The binder covers a patch of mixed structure: a helical stretch, a neighbouring strand and nearby loops. This surface belongs to a phospholipase D-like domain-containing protein from Actinomycetes, and the binder is a nanobody. Every structure and outcome here is a computed estimate, presumably reasonable, and none has been measured.

Target sequence: MRRITTHGDGPTLLASDVVQSLFVSEILSPSEDVWLLSPWISDIPVIDNRAGAFTGMFPGMTVRTILLTDALIELAKRGSHVHVVVRPDPRNTKVADKLEAAVEAIEGIDVLEKKNLHEKALLTSRFHLHGSMNFTHYGREVNEEALVLETGTDNISRANLDYHERFGTR

Starting nanobody: EVQLVESGGGLVQPGGSLTLSCAASGSTSNILTMAWYRQAPGKKRELVAGIYTDGYTYYADSVKGRFTISRDNAKNSVYLQMNSLRAEDTAVYYCAVKIEGEPSFTHWGQGTLVTVSS

Structure prediction before any mutation:
Amino acid sequence: MRRITTHGDGPTLLASDVVQSLFVSEILSPSEDVWLLSPWISDIPVIDNRAGAFTGMFPGMTVRTILLTDALIELAKRGSHVHVVVRPDPRNTKVADKLEAAVEAIEGIDVLEKKNLHEKALLTSRFHLHGSMNFTHYGREVNEEALVLETGTDNISRANLDYHERFGTR
Amino acid sequence: EVQLVESGGGLVQPGGSLTLSCAASGSTSNILTMAWYRQAPGKKRELVAGIYTDGYTYYADSVKGRFTISRDNAKNSVYLQMNSLRAEDTAVYYCAVKIEGEPSFTHWGQGTLVTVSS
Repeated sequence: MRRITTHGDGPTLLASDVVQSLFVSEILSPSEDVWLLSPWISDIPVIDNRAGAFTGMFPGMTVRTILLTDALIELAKRGSHVHVVVRPDPRNTKVADKLEAAVEAIEGIDVLEKKNLHEKALLTSRFHLHGSMNFTHYGREVNEEALVLETGTDNISRANLDYHERFGTR
Repeated sequence: EVQLVESGGGLVQPGGSLTLSCAASGSTSNILTMAWYRQAPGKKRELVAGIYTDGYTYYADSVKGRFTISRDNAKNSVYLQMNSLRAEDTAVYYCAVKIEGEPSFTHWGQGTLVTVSS
């Protein structure tokens, strides 16, 4: 288990390098299921392609920055079942619309809405990246987030079963 | 199961107005979002407008300022007020809902035709 600390609303430079490495690893070796849980979601940059190093991984894309939705769509194209769980919140509309439009053309992406979602996580067959416990913002929370990277097989299997039970449609 | 029934389509002149209605029945307790989509001949289905249970609305750029979506949660109904209609608004209009715990919009009505022509 490893801890990654972020500051503010997005990943720090260190956290963004970890996120990039995790997505690149998944695209090269896609997991059967990929879960993204986030109460609020933005189409953030996840892979820096300014030097063109990743252009071959994203056929038909000439962009300098690969966004979260582009990475998720690519995973689905490569055979992952991508599950995105968000709150029913206007902040999520742009990302939800883009992913739902992709569902018209490709299989393997589910966008699910859950009113009381508090979790922030990325789960694959190889890792579980999740937020620090105590996301209690009610008068005691500091404005820092910590991410925990879990690679233990038993913990990943338990998380996968938990998410399928709580959010699965298949 | 949920069932969606649209009404209010018809023939209207450019610049005219129509109100579409959609009533949901059946297993309606977990409906989160109600939305209108449209499909013109030879085109893909596209979003027109949506409304969350809390009343927040969103619109396609092509209809902003002309169309207004509203809902009545007690009647499980959604409405689309279409003003300043144009020929490019001609399409079959579909009602759709998102249900908590189900993927994407999987529940659709049969559609109601709107024709904007002189």

Residues are numbered sequentially along each chain, without an antibody numbering scheme. Each step is compared with the baseline, the best design so far.

Step 1 changes L to K at position 32, in the binder's CDR1. The starting design cannot be placed reliably on the target, so L32 has no assignable contacts. The variant ranks lower. Its placement is also uncertain, leaving no structural explanation.

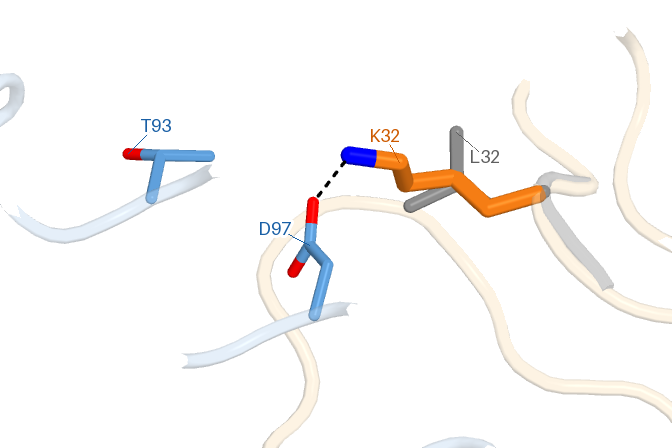
L to K at position 32 near target T93 and D97, with the old binder overlaid on the new pose, the old side chain gray, the new one orange and target residues blue. Each close-up shows one of several predicted models, with close polar atoms joined by dashes; a bond that most other predictions lack is treated as absent in the text.

Step 2 changes K to H at position 98, in CDR3, where the lysine's partners are likewise unknown. The predicted effect is negative. Histidine is shorter and mostly uncharged, but without a trustworthy pose neither property can be blamed.

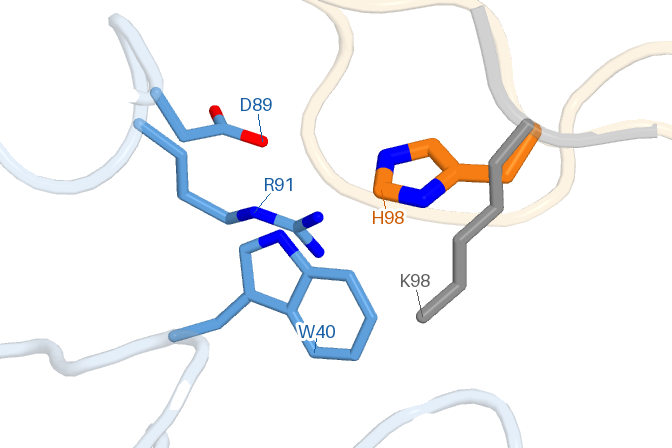
K to H at position 98 with target W40, D89 and R91, the old binder overlaid on the new pose.

Step 3 returns to the unplaced CDR1 leucine, with L to W at position 32. Predicted binding is weaker. The bulky ring yields no settled pose to interpret, and the starting design remains the baseline.

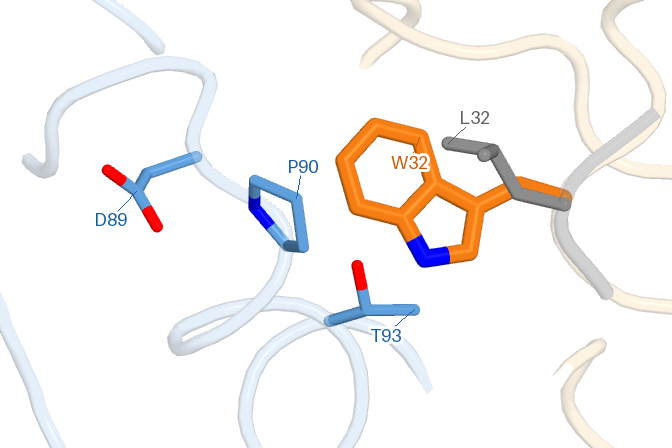
L to W at position 32 with target D89, P90 and T93, the old binder overlaid on the new pose.

Step 4 makes two CDR3 replacements, S to N at position 104 and T to R at position 106. Neither old residue has defined contacts. The pair ranks higher and becomes the baseline, now with a credible pose. Binder N104 hydrogen bonds to the backbone of target I109 and V111, and its own backbone pairs with V111. Binder R106 forms a salt bridge with target D110. Together they probably fasten CDR3 to the strand, though their contributions cannot be separated here.

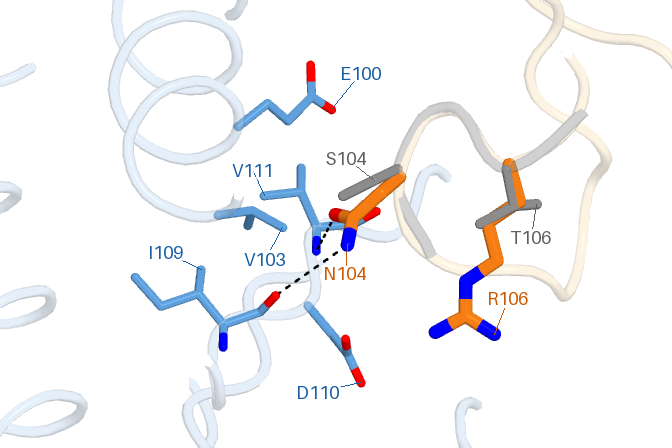
S to N at position 104 and T to R at position 106, with target E100, V103 and I109 to V111.

Step 5 changes K to R at position 98 and N to R at position 104. Binder K98 forms salt bridges with target E100 and E113, while N104 holds the strand backbone. The variant is far inferior by the score and has no dependable placement. Arginine may be too long to reproduce the asparagine's close hydrogen bonds, but either replacement could be responsible.

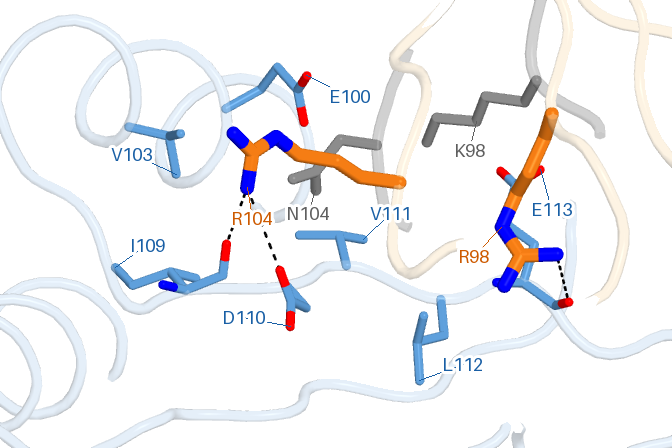
K to R at position 98 and N to R at position 104, with target E100, V103 and I109 to E113.

Step 6 combines L to R at position 32 with Y to W at position 56, in CDR2. In the baseline, L32 rests against target E113 and K115, and Y56 against target P90. This variant is expected to be a weaker binder. Its pose is unresolved, so the cost cannot be traced to either side chain.

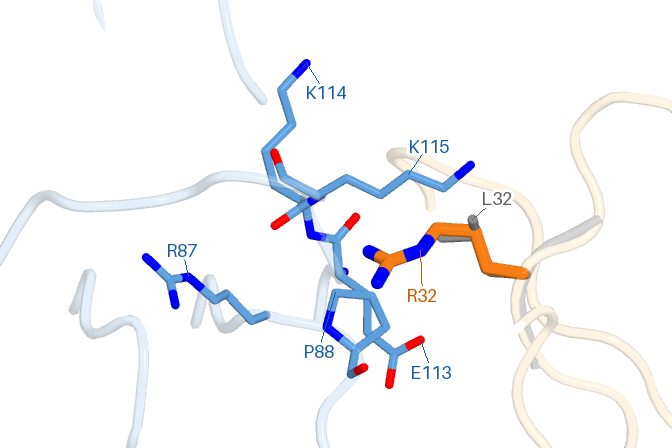
L to R at position 32, overlaid on the earlier pose, with target R87, P88 and E113 to K115.

Step 7 makes the change of L to R at position 32 alone, again replacing the leucine beside target E113 and K115. It ranks lower, with an uncertain pose, so arginine is unfavorable even without the tryptophan. Lysine, tryptophan and arginine all trail leucine here, suggesting that a modest nonpolar group best suits the hydrocarbon stems of those target side chains.

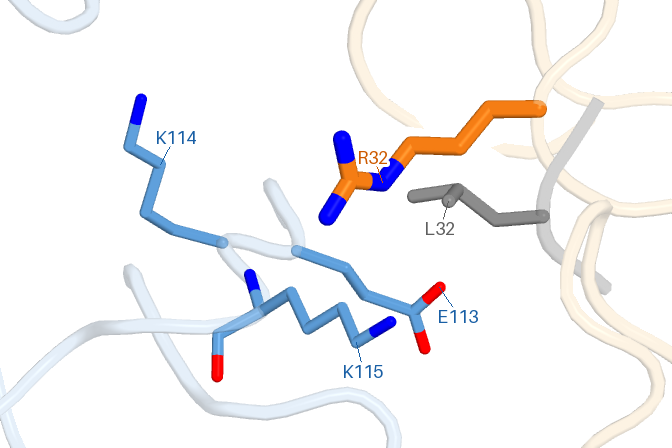
L to R at position 32, with target E113, K114 and K115.

Step 8 changes Y to V at position 52, in CDR2, and K to P at position 98. Binder Y52 lies across target P88, D89, P90 and T93 and hydrogen bonds to the D89 backbone, while K98 pairs with target E100 and E113. The predicted effect is strongly negative, and no clear pose survives. Valine lacks the ring's reach, and proline removes a charge and constrains the backbone. Either could explain the loss.

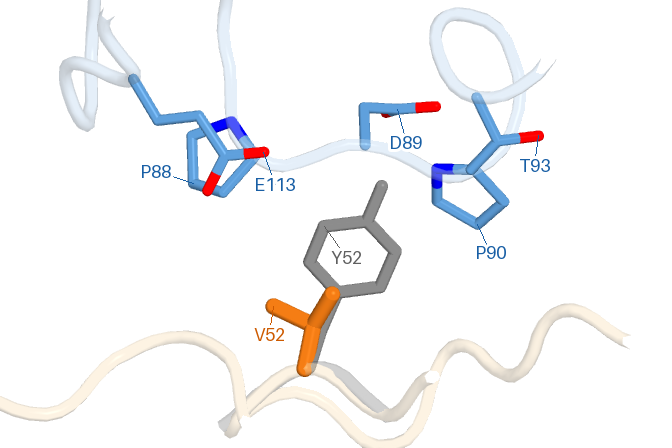
Y to V at position 52, overlaid on the earlier pose, with target P88, D89, P90, T93 and E113.

Step 9 changes Y to L at position 56 and F to K at position 105, in CDR3. The old rings touch target P90 and E100, respectively. Predicted binding is essentially unchanged, and the baseline stays. L56 still meets P90, while K105 finds no lasting partner. Elsewhere, binder R106 switches its salt bridge from target D110 to D97, Y52 loses its hydrogen bond to target D89, and L32 gains contact with target P88. These and other shifts may roughly cancel.

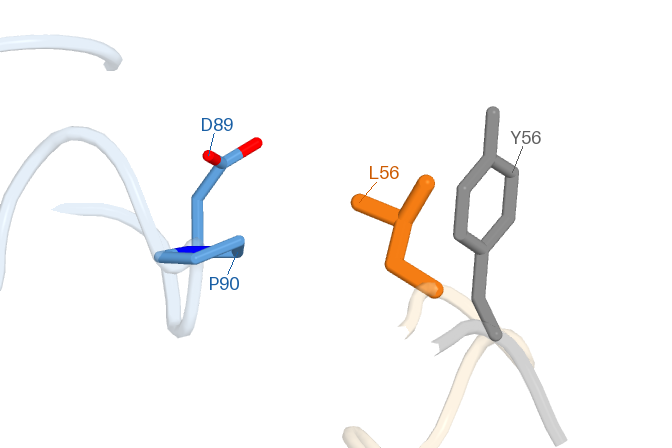
Y to L at position 56 with target D89 and P90, the old binder overlaid on the new pose.

Step 10 changes T to Y at position 33, in CDR1, where threonine hydrogen bonds to target E113. Predicted binding is much stronger, and the replacement joins the baseline. Y33 itself only grazes target T93, which hardly explains the gain. Elsewhere, binder Y37 and Y52 gain hydrogen bonds to target D97 and T93, respectively, and L32 reaches target P88, while R106 loses its salt bridge. The ring may act indirectly, adjusting how the binder sits against the helix.

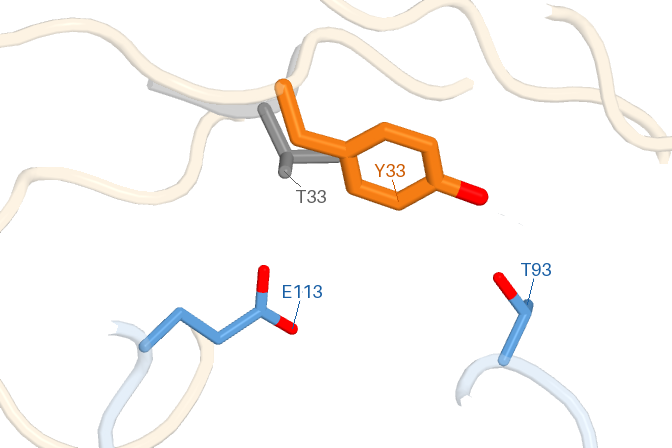
T to Y at position 33, with target T93 and E113.

Step 11 tests K to R at position 98 alone, replacing the lysine that bridges target E100 and E113. The two designs rank about level, so lysine stays. R98 keeps the salt bridge to target E100 and touches E113 without bridging it. A new hydrogen bond from the binder's F105 backbone to target E100 may compensate. This points toward position 104 as the problem in step 5, although the baseline has since changed.

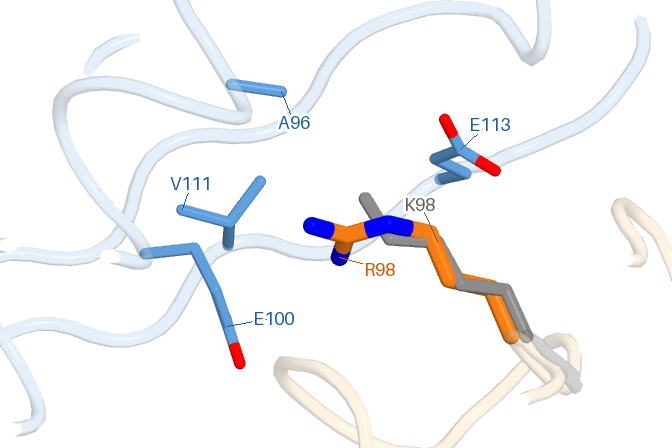
K to R at position 98, with target A96, E100, V111 and E113.

Step 12 changes Y to S at position 56, whose ring leans on target P90. The variant is superior by the score and is carried forward. Serine still touches P90, as leucine does in step 9, so this contact apparently needs no ring. The contacts do not show why serine is preferred.

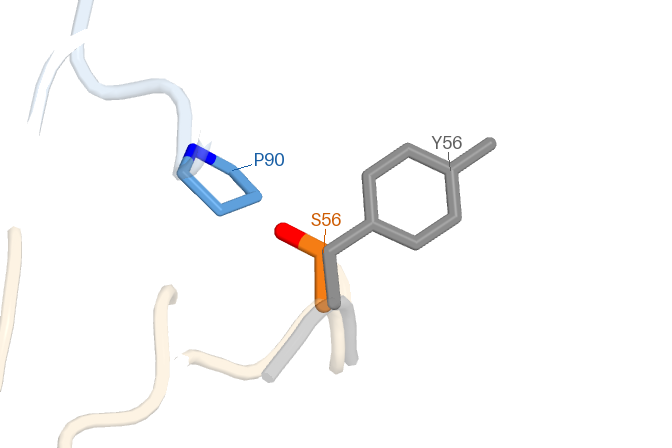
Y to S at position 56, with target P90.

Step 13 changes Y to M at position 52 and E to W at position 100, in CDR3. Binder Y52 covers target P88 to P90 and hydrogen bonds to D89 and T93. The binder's E100 forms a salt bridge with target K114 and a hydrogen bond to the K115 backbone. The variant ranks far lower and cannot be positioned with confidence. Losing polar anchors in both loops is a plausible cause, with the share of each unknown.

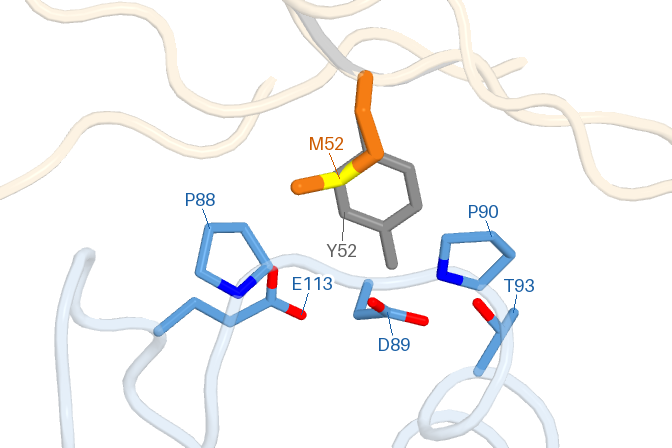
Y to M at position 52, overlaid on the earlier pose, with target P88, D89, P90, T93 and E113.

Step 14 changes N to D at position 104. The asparagine touches target E100 and bonds to the backbone of I109 and V111. The predicted effect is negative. Aspartate keeps the V111 bonds but loses the one to I109, and it sits close to the acidic target residues E100 and D110. Since the shape hardly changes, charge repulsion and the missing amide donor are the likely reasons.

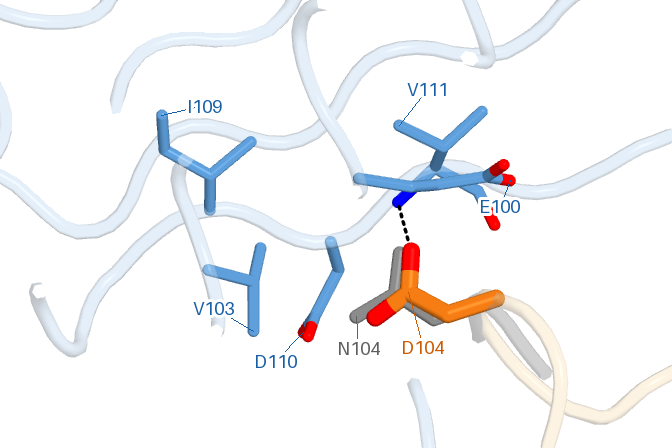
N to D at position 104, with target E100, V103 and I109 to V111.

Step 15 changes Y to L at position 52, removing the tyrosine that spans target P88 to P90 and bonds to D89 and T93. The result is expected to be a much weaker binder, and its placement is unreliable. This single replacement suggests that hydrophobic bulk cannot substitute for the flat ring and its hydroxyl, consistent with the valine and methionine variants.

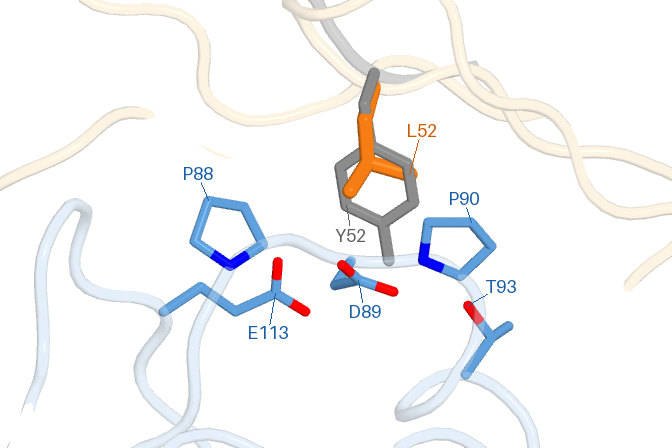
Y to L at position 52, overlaid on the earlier pose, with target P88, D89, P90, T93 and E113.

The best design overall is the baseline from step 12, carrying Y33, S56, N104 and R106. It ranks far higher than the start, and its interface is predicted with confidence.

Final nanobody: EVQLVESGGGLVQPGGSLTLSCAASGSTSNILYMAWYRQAPGKKRELVAGIYTDGSTYYADSVKGRFTISRDNAKNSVYLQMNSLRAEDTAVYYCAVKIEGEPNFRHWGQGTLVTVSS

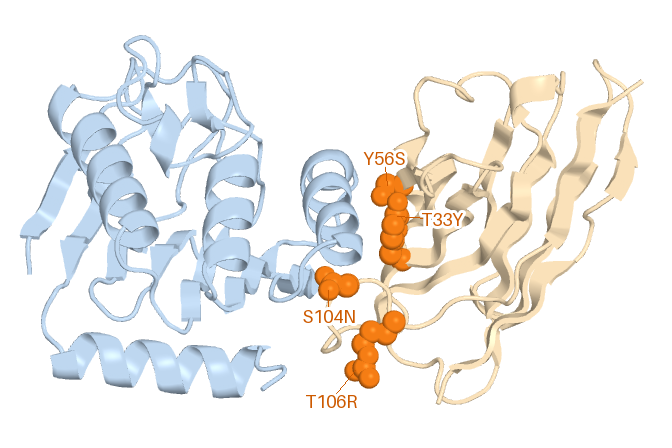
The final complex, with the target pale blue, the binder pale orange and side chains that differ from the start as orange spheres.

The predictions favor a binder that holds both the target's strand and the start of its helix. At the strand, they favor a neutral amide at binder position 104, next to P103, which rests on target D110, L112 and T169. Near the helix, they favor tyrosine at 52, tyrosine at 33 for an apparently indirect benefit, and a small serine at 56. Charges are complementary: lysine or arginine at 98 faces target E100 and E113, binder E100 meets target K114, and framework R45 meets target E104. Binder Y37 and L47 contact target D97, and Y58 contacts target T93 and K94, though no step varies them. The R106 salt bridge appears dispensable.

The predictions argue against aliphatic residues at 52, long cationic or bulky aromatic replacements for leucine at 32, and aspartate or probably arginine at 104.